The target is a DUF551 domain-containing protein from Eikenella, and the sequence shown may be just one domain of it. Its site is a stretch of beta strands and neighbouring loops, which a 64-residue minibinder meets with strands, a loop and a helix.

Target sequence: MTPERIEQERESFEAWISNPAPPVPIDPCQKQKDGRYAYDHIEFAWRAWQARATQSEWISVEDRPPEKEGYYLTCAIGCAVRNCQFDGTYFSYQQYDEEEWEFVEVIWFPDYWLSIPLPPTTNPAA

Starting binder: SNAPPGTRLNAIVISKDGEDNLLIEAVTYDKNGEPIVLEEIRVPADTSKKEIYAIIRELHEKYR

Co-folded model of the target and the binder:
Amino acid sequence: MTPERIEQERESFEAWISNPAPPVPIDPCQKQKDGRYAYDHIEFAWRAWQARATQSEWISVEDRPPEKEGYYLTCAIGCAVRNCQFDGTYFSYQQYDEEEWEFVEVIWFPDYWLSIPLPPTTNPAA
Amino acid sequence: SNAPPGTRLNAIVISKDGEDNLLIEAVTYDKNGEPIVLEEIRVPADTSKKEIYAIIRELHEKYR
Repeated sequence: MTPERIEQERESFEAWISNPAPPVPIDPCQKQKDGRYAYDHIEFAWRAWQARATQSEWISVEDRPPEKEGYYLTCAIGCAVRNCQFDGTYFSYQQYDEEEWEFVEVIWFPDYWLSIPLPPTTNPAA
Repeated sequence: SNAPPGTRLNAIVISKDGEDNLLIEAVTYDKNGEPIVLEEIRVPADTSKKEIYAIIRELHEKYR
């Protein structure tokens, strides 16, 4: 994550951890001089929050392409999000050409890619 | 790439051009999502995947 994105995520995290207010009169967002949260359980929650946010972070293709072949969400400026195959070198998708009545291969050059997240569970604890 | 909309390579479309050729089109999309063809290259239909990828790489570098 960029420094700017980290601080955006920190704002969201601090809003979440502070609401509802804790049952004791503490500031859950209090930090040590080194910038760590003063309470270990808050610091570990922040690390988990960042790990989760990194999984949802769009990755610049210029920074790094995907390490594995597979399917990824992709986007470019002014373009809709598109699910594409990655073959180790290029992203691609099939497009139906209505004039020729056939599918054509489109090599796609997005600005960003994202791993497809795991589906949510539908079986909450009893 | 920091290319503005309508001036960068967004896609390369590979399609048949008759029985004997493939058509390779370098495409950018304008602000309305309409394709603009930057360049067309015709190659024989039996052109290898390796050669096609070399053409793709050259187009990508050209319109980086």

All structures and outcomes here come from computer prediction, with nothing measured. Each mutant is compared with the reference, the best design up to that point. Every mutation is in the binder, and residues numbered above 64 belong to the target.

## Mutant 1

Problem: What happens when A11Q puts a longer, polar side chain on the binder's first strand?

Solution: The mutant is inferior by the score. Ala11 packs against target Trp108, whereas Gln11 lies against Val106 and hydrogen-bonds to Tyr93. Binder Arg8 also loses its hydrogen bond to the Phe109 backbone, and Tyr29 leaves Trp108. These losses may outweigh the new contacts.

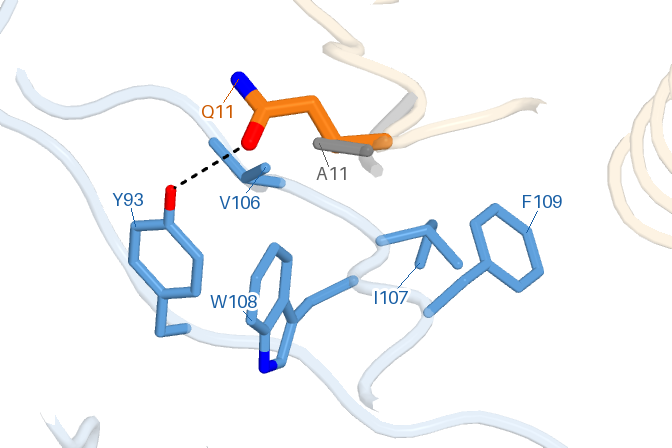
A11Q near Tyr93, Val106 and Trp108, with the old side chain gray, the new one orange and target residues blue. These views use one predicted model apiece and draw its polar contacts as dashes; the text follows the consensus of the predictions, so the two can differ.

## Mutant 2

Problem: How does I56D, which adds a charge to the binder's helix, fare?

Solution: It is predicted to weaken binding greatly, and no reliable complex emerges. Ile56 rests against target Tyr90 and Ile107. Burying a carboxylate against that nonpolar surface probably costs too much.

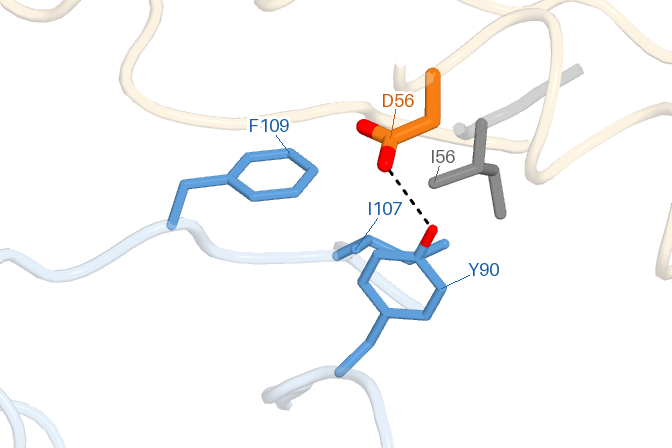
I56D with target Tyr90, Ile107 and Phe109.

## Mutant 3

Problem: What follows when Y53F removes a hydroxyl from the helix?

Solution: The mutation is predicted to be harmless. Phe53 gives up the hydrogen bond from Tyr53 to target Asp87 but still lies against Tyr90, suggesting that the hydroxyl is dispensable.

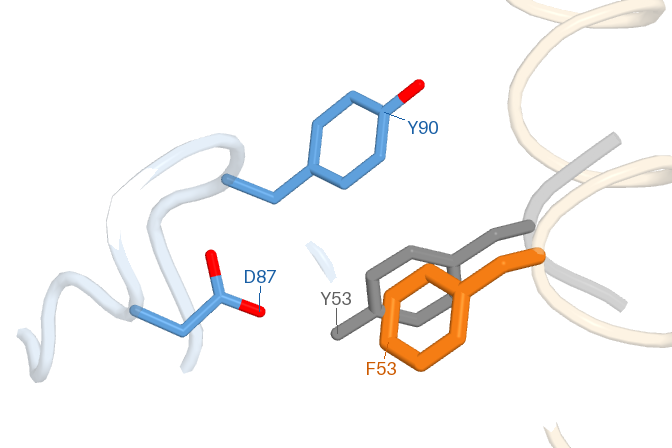
Y53F with target Asp87 and Tyr90.

## Mutant 4

Problem: What is the effect of I56L, which moves a branch point in a helix side chain?

Solution: The mutant is about level with the reference. Leucine covers target Tyr90 and Ile107 as isoleucine does. Taken with I56D, this suggests that nonpolar character matters more here than exact shape.

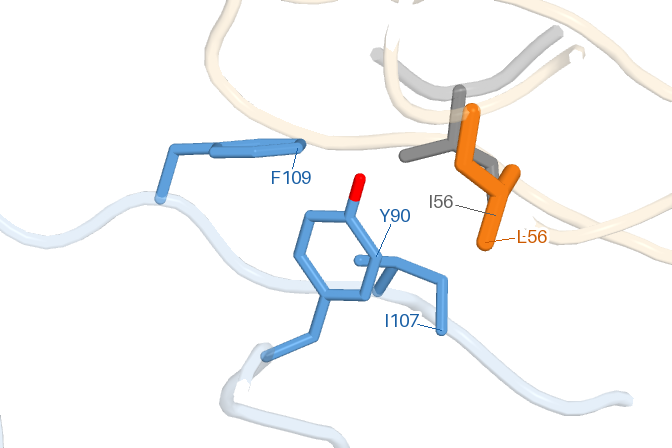
I56L with target Tyr90, Ile107 and Phe109.

## Mutant 5

Problem: How do L9F in the loop, I12T in the first strand and Y53F in the helix fare together?

Solution: The mutant is far inferior by the score, and its placement on the target is uncertain. In the reference, Leu9 and Ile12 both touch target Phe109, and Ile12 also meets Ile107. Since Y53F is tolerated alone, suspicion falls on the bulkier Phe9 or the more polar Thr12, but their effects cannot be separated.

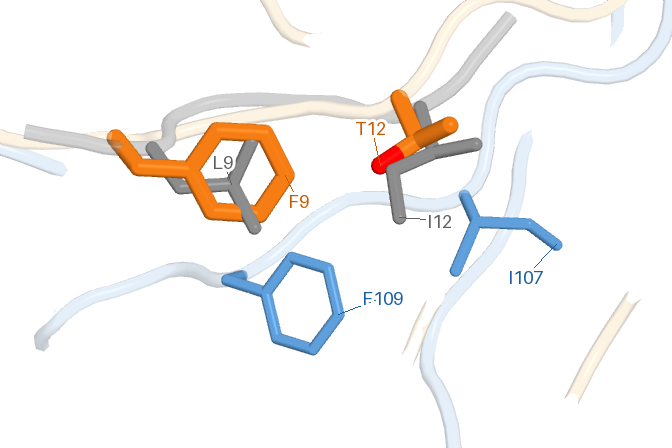
I12T and L9F with target Ile107 and Phe109.

## Mutant 6

Problem: What comes of combining L9K in the loop with Y53W and I56T in the helix?

Solution: The set is predicted to be very harmful, leaving no dependable bound structure. The original side chains cover target Phe109, Tyr90 and Ile107. Lysine brings charge, tryptophan bulk and threonine polarity, and any of these could disturb that packing.

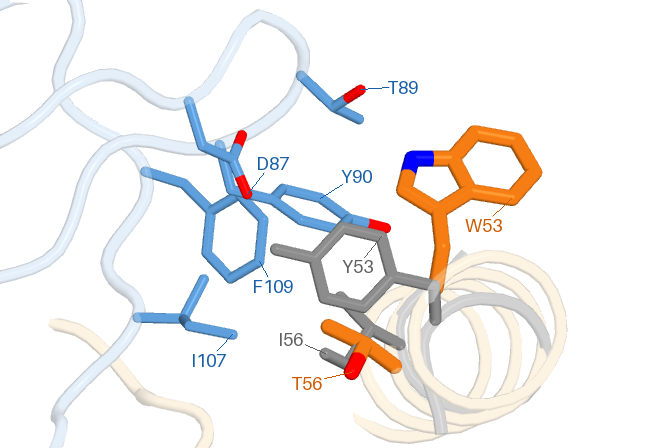
Y53W and I56T with target Asp87, Tyr90, Ile107 and Phe109.

## Mutant 7

Problem: What happens when R8M removes a positive charge from the binder's loop?

Solution: It is predicted to weaken binding. Arg8 forms a salt bridge with target Asp111 and a hydrogen bond to the Phe109 backbone, while Met8 makes no lasting contact. Binder Ile12 also stops packing against Ile107. The arginine appears to anchor this end of the interface.

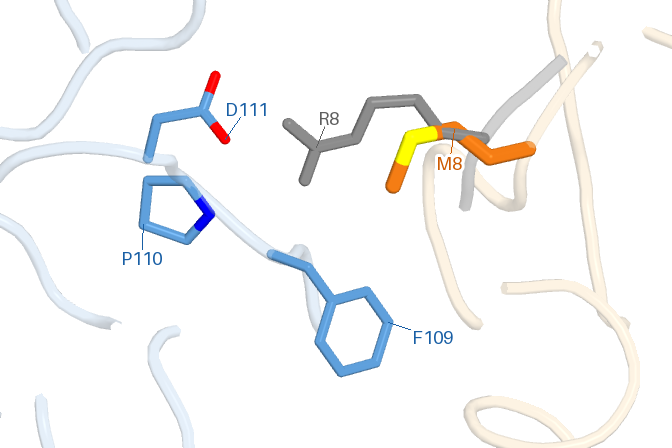
R8M with target Phe109, Pro110 and Asp111.

## Mutant 8

Problem: How does Y29I, replacing a ring on the second strand with a branched side chain, compare?

Solution: The mutant is superior by the score and becomes the reference. Tyr29 touches target Trp108, while Ile29 reaches both Trp108 and Cys79. The compact nonpolar side chain may fit this patch better, though a new salt bridge from binder Lys16 to target Glu102 could also contribute.

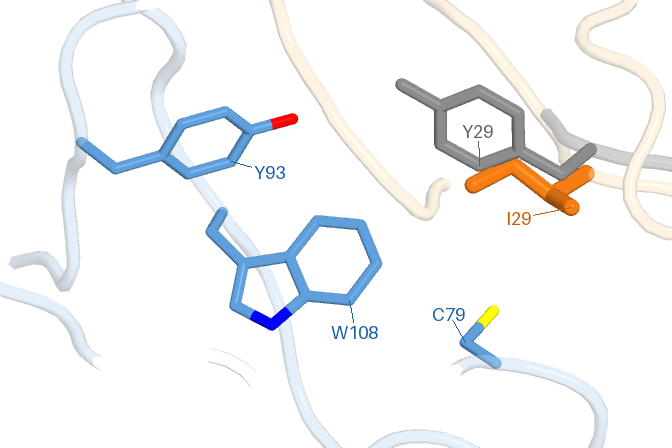
Y29I with target Cys79, Tyr93 and Trp108.

## Mutant 9

Problem: What results from L9I in the loop together with I14V and S15T in the first strand?

Solution: The combination is predicted to weaken binding sharply. Ile9 still meets target Phe109, but Val14 only grazes Val104 and Glu105, lacking the backbone hydrogen bond that Ile14 makes to Glu105. Thr15 loses the contact of Ser15 with Val104, and binder Arg8 loses its bond to Phe109. The pairing of binder and target strands seems to loosen, though no single mutation can be blamed.

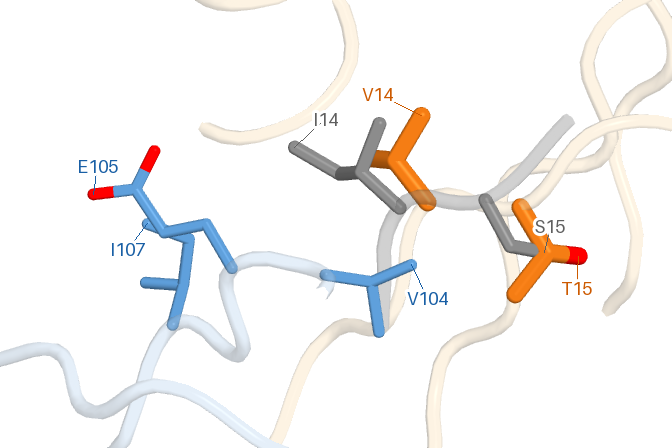
I14V and S15T with target Val104, Glu105 and Ile107.

## Mutant 10

Problem: What does D30L, exchanging an acid for a nonpolar residue on the second strand, do?

Solution: It is predicted to be harmless, and the reference stands. Neither side chain keeps contact with the target, which probably explains the indifference.

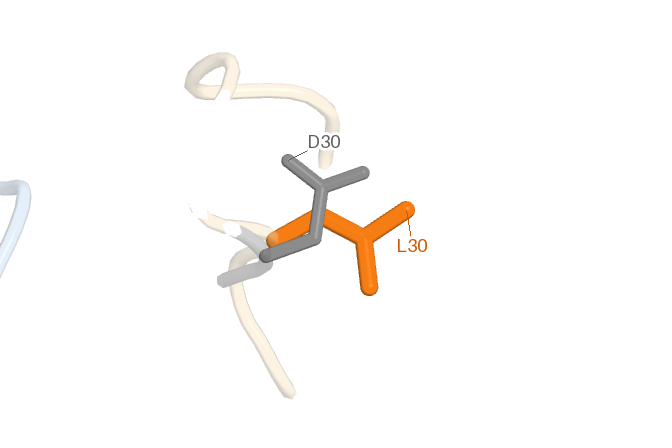
D30L, with no target residue near enough to draw.

## Mutant 11

Problem: How do A11Q and I12V in the first strand fare alongside I55V in the helix?

Solution: Together they are predicted to be helpful, and all three enter the reference. Gln11 hydrogen-bonds to target Tyr93 and touches Val106, this time keeping the Trp108 contact of Ala11. Val12 preserves the backbone bond to Ile107 and the packing on Phe109, while position 55 stays clear of the target. In the binder's helix, Lys49 gains a salt bridge to Asp87, and Tyr53 gains packing against Asp87 and Thr89.

A11Q alone is inferior in the starting design, so its effect may depend on its surroundings, which now include Ile29. The gain cannot be assigned to one mutation.

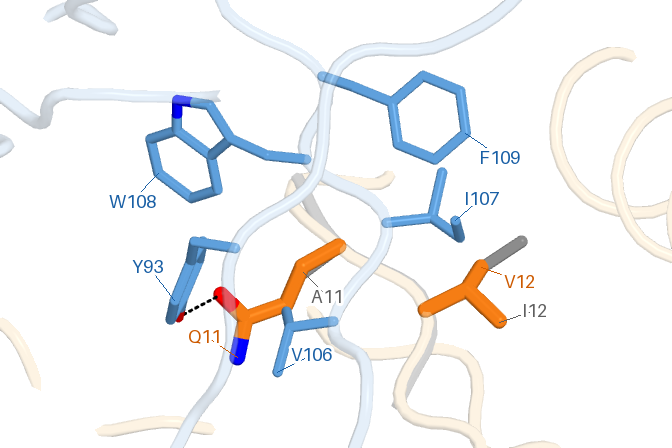
A11Q and I12V with target Tyr93, Val106, Ile107, Trp108 and Phe109.

## Mutant 12

Problem: What is the outcome of V13A and S15Y in the first strand plus K49R in the helix?

Solution: The score is essentially unchanged, so none is kept. Ala13 only brushes target Val106, where Val13 packs, and Tyr15 meets Val104 as Ser15 does. Arg49 pairs with Glu105 in place of Lys49's partner, Asp87. These shifts may each be small or may cancel.

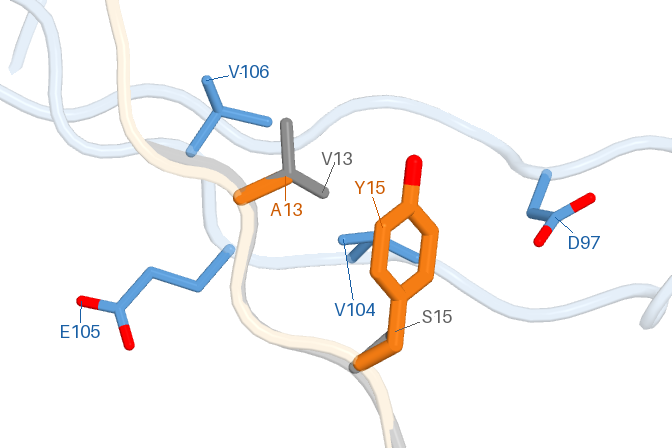
V13A and S15Y with target Val104, Glu105 and Val106.

## Mutant 13

Problem: What follows from I24L and V27I on the second strand with I41V on the third?

Solution: The set is predicted to strengthen binding, and all three are carried forward. None of these positions holds a target contact before or after, and binder Ser15 even loses its packing on Val104. The contacts do not explain the gain; better packing within the binder is one possibility.

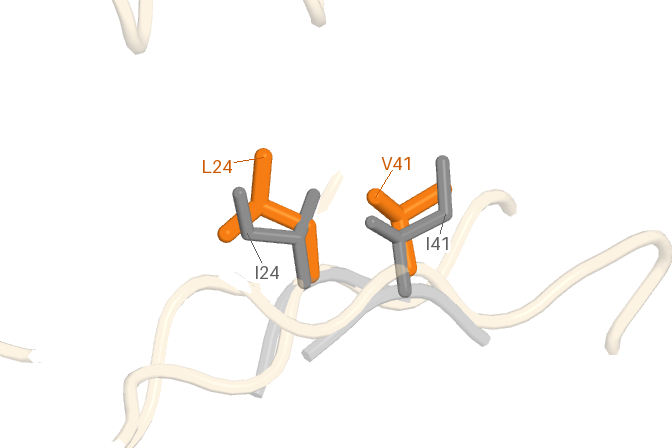
I24L and I41V, with no target residue near enough to draw.

## Mutant 14

Problem: What happens with S15K and D17E in the first strand and E19P in the following loop?

Solution: The mutant roughly ties with the reference and is not adopted. Ser15 now only skims target Val104, and Lys15 skims Val104 and Asp97. Positions 17 and 19 make no lasting contact either way, so there seems little to gain or lose.

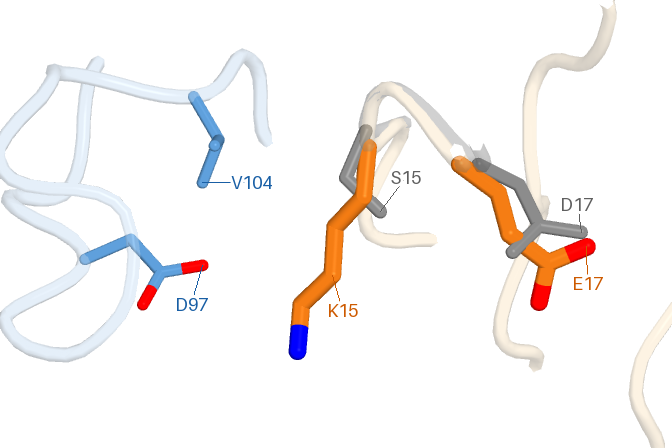
S15K and D17E with target Asp97 and Val104.

## Mutant 15

Problem: How do N10D and V12I in the first strand fare with H60A in the helix?

Solution: They are predicted to be very harmful. The backbone bonds from positions 10 and 12 survive, Ile12 adds packing against target Ile107 and Phe109, and Ala60 still touches Phe109 as His60 does. However, binder Ile29 loses Cys79 and Trp108, and Ile56 loses Phe109. Those indirect losses may account for the drop, but the mutation responsible is unclear.

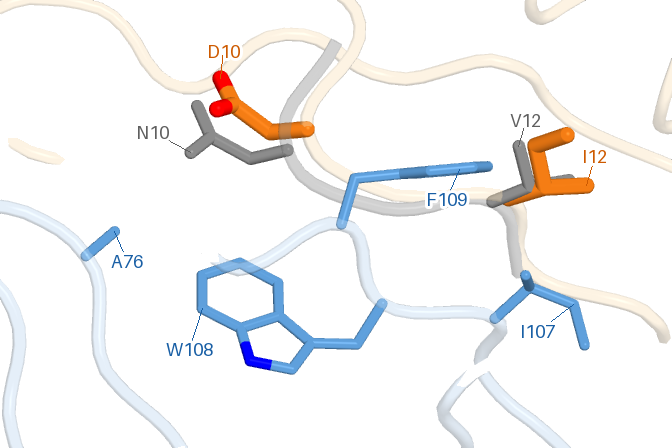
V12I and N10D with target Ile107, Trp108 and Phe109.

## Mutant 16

Problem: What is the effect of Q11E, turning an amide on the first strand into an acid?

Solution: The mutation is predicted to be harmless, and Gln11 stays. Glu11 retains the hydrogen bond to target Tyr93 and the packing against Val106 and Trp108. Both side chains have similar reach and can accept a hydrogen bond, which likely makes them interchangeable here.

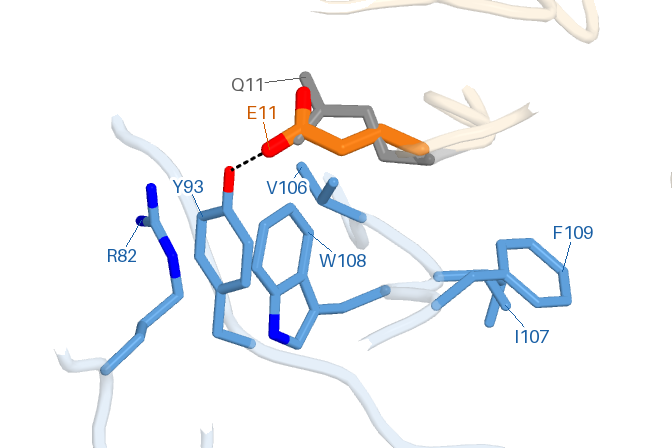
Q11E with target Arg82, Tyr93, Val106 and Trp108.

## What this target wants from a binder

The best design is mutant 13, carrying A11Q, I12V, I24L, V27I, Y29I, I41V and I55V. It is far superior to the start by the score, and its interface is predicted with confidence.

Final binder: SNAPPGTRLNQVVISKDGEDNLLLEAITIDKNGEPIVLEEVRVPADTSKKEIYAVIRELHEKYR

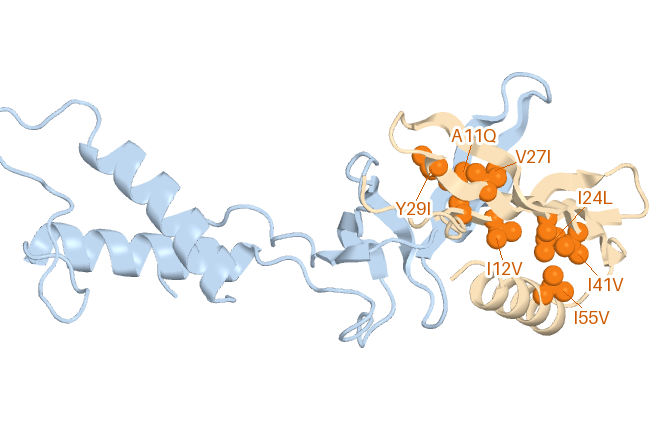
The final complex, with the target pale blue, the binder pale orange and side chains that differ from the start as orange spheres.

The predictions favor a binder strand paired with the target's, with backbone hydrogen bonds from positions 10, 12 and 14 to Phe109, Ile107 and Glu105. Beside it, they favor arginine at 8 for target Asp111 and compact, nonpolar isoleucine at 29 for Cys79 and Trp108. In the later designs, glutamine or glutamate at 11 reaches Tyr93.

On the helix, they favor isoleucine or leucine at 56 and tyrosine or phenylalanine at 53, both against target Tyr90. The final model also has binder Leu9 and His60 on Phe109, Val13 on Val104 and Val106, Lys49 paired with Asp87, and Arg57 hydrogen-bonded to Tyr90, though no mutant isolates their contributions.

The predictions disfavor an acid at 56 and the loss of Arg8. They also warn against combinations that loosen the strand pairing or pull Ile29 off its patch, even when the individual substitutions look mild.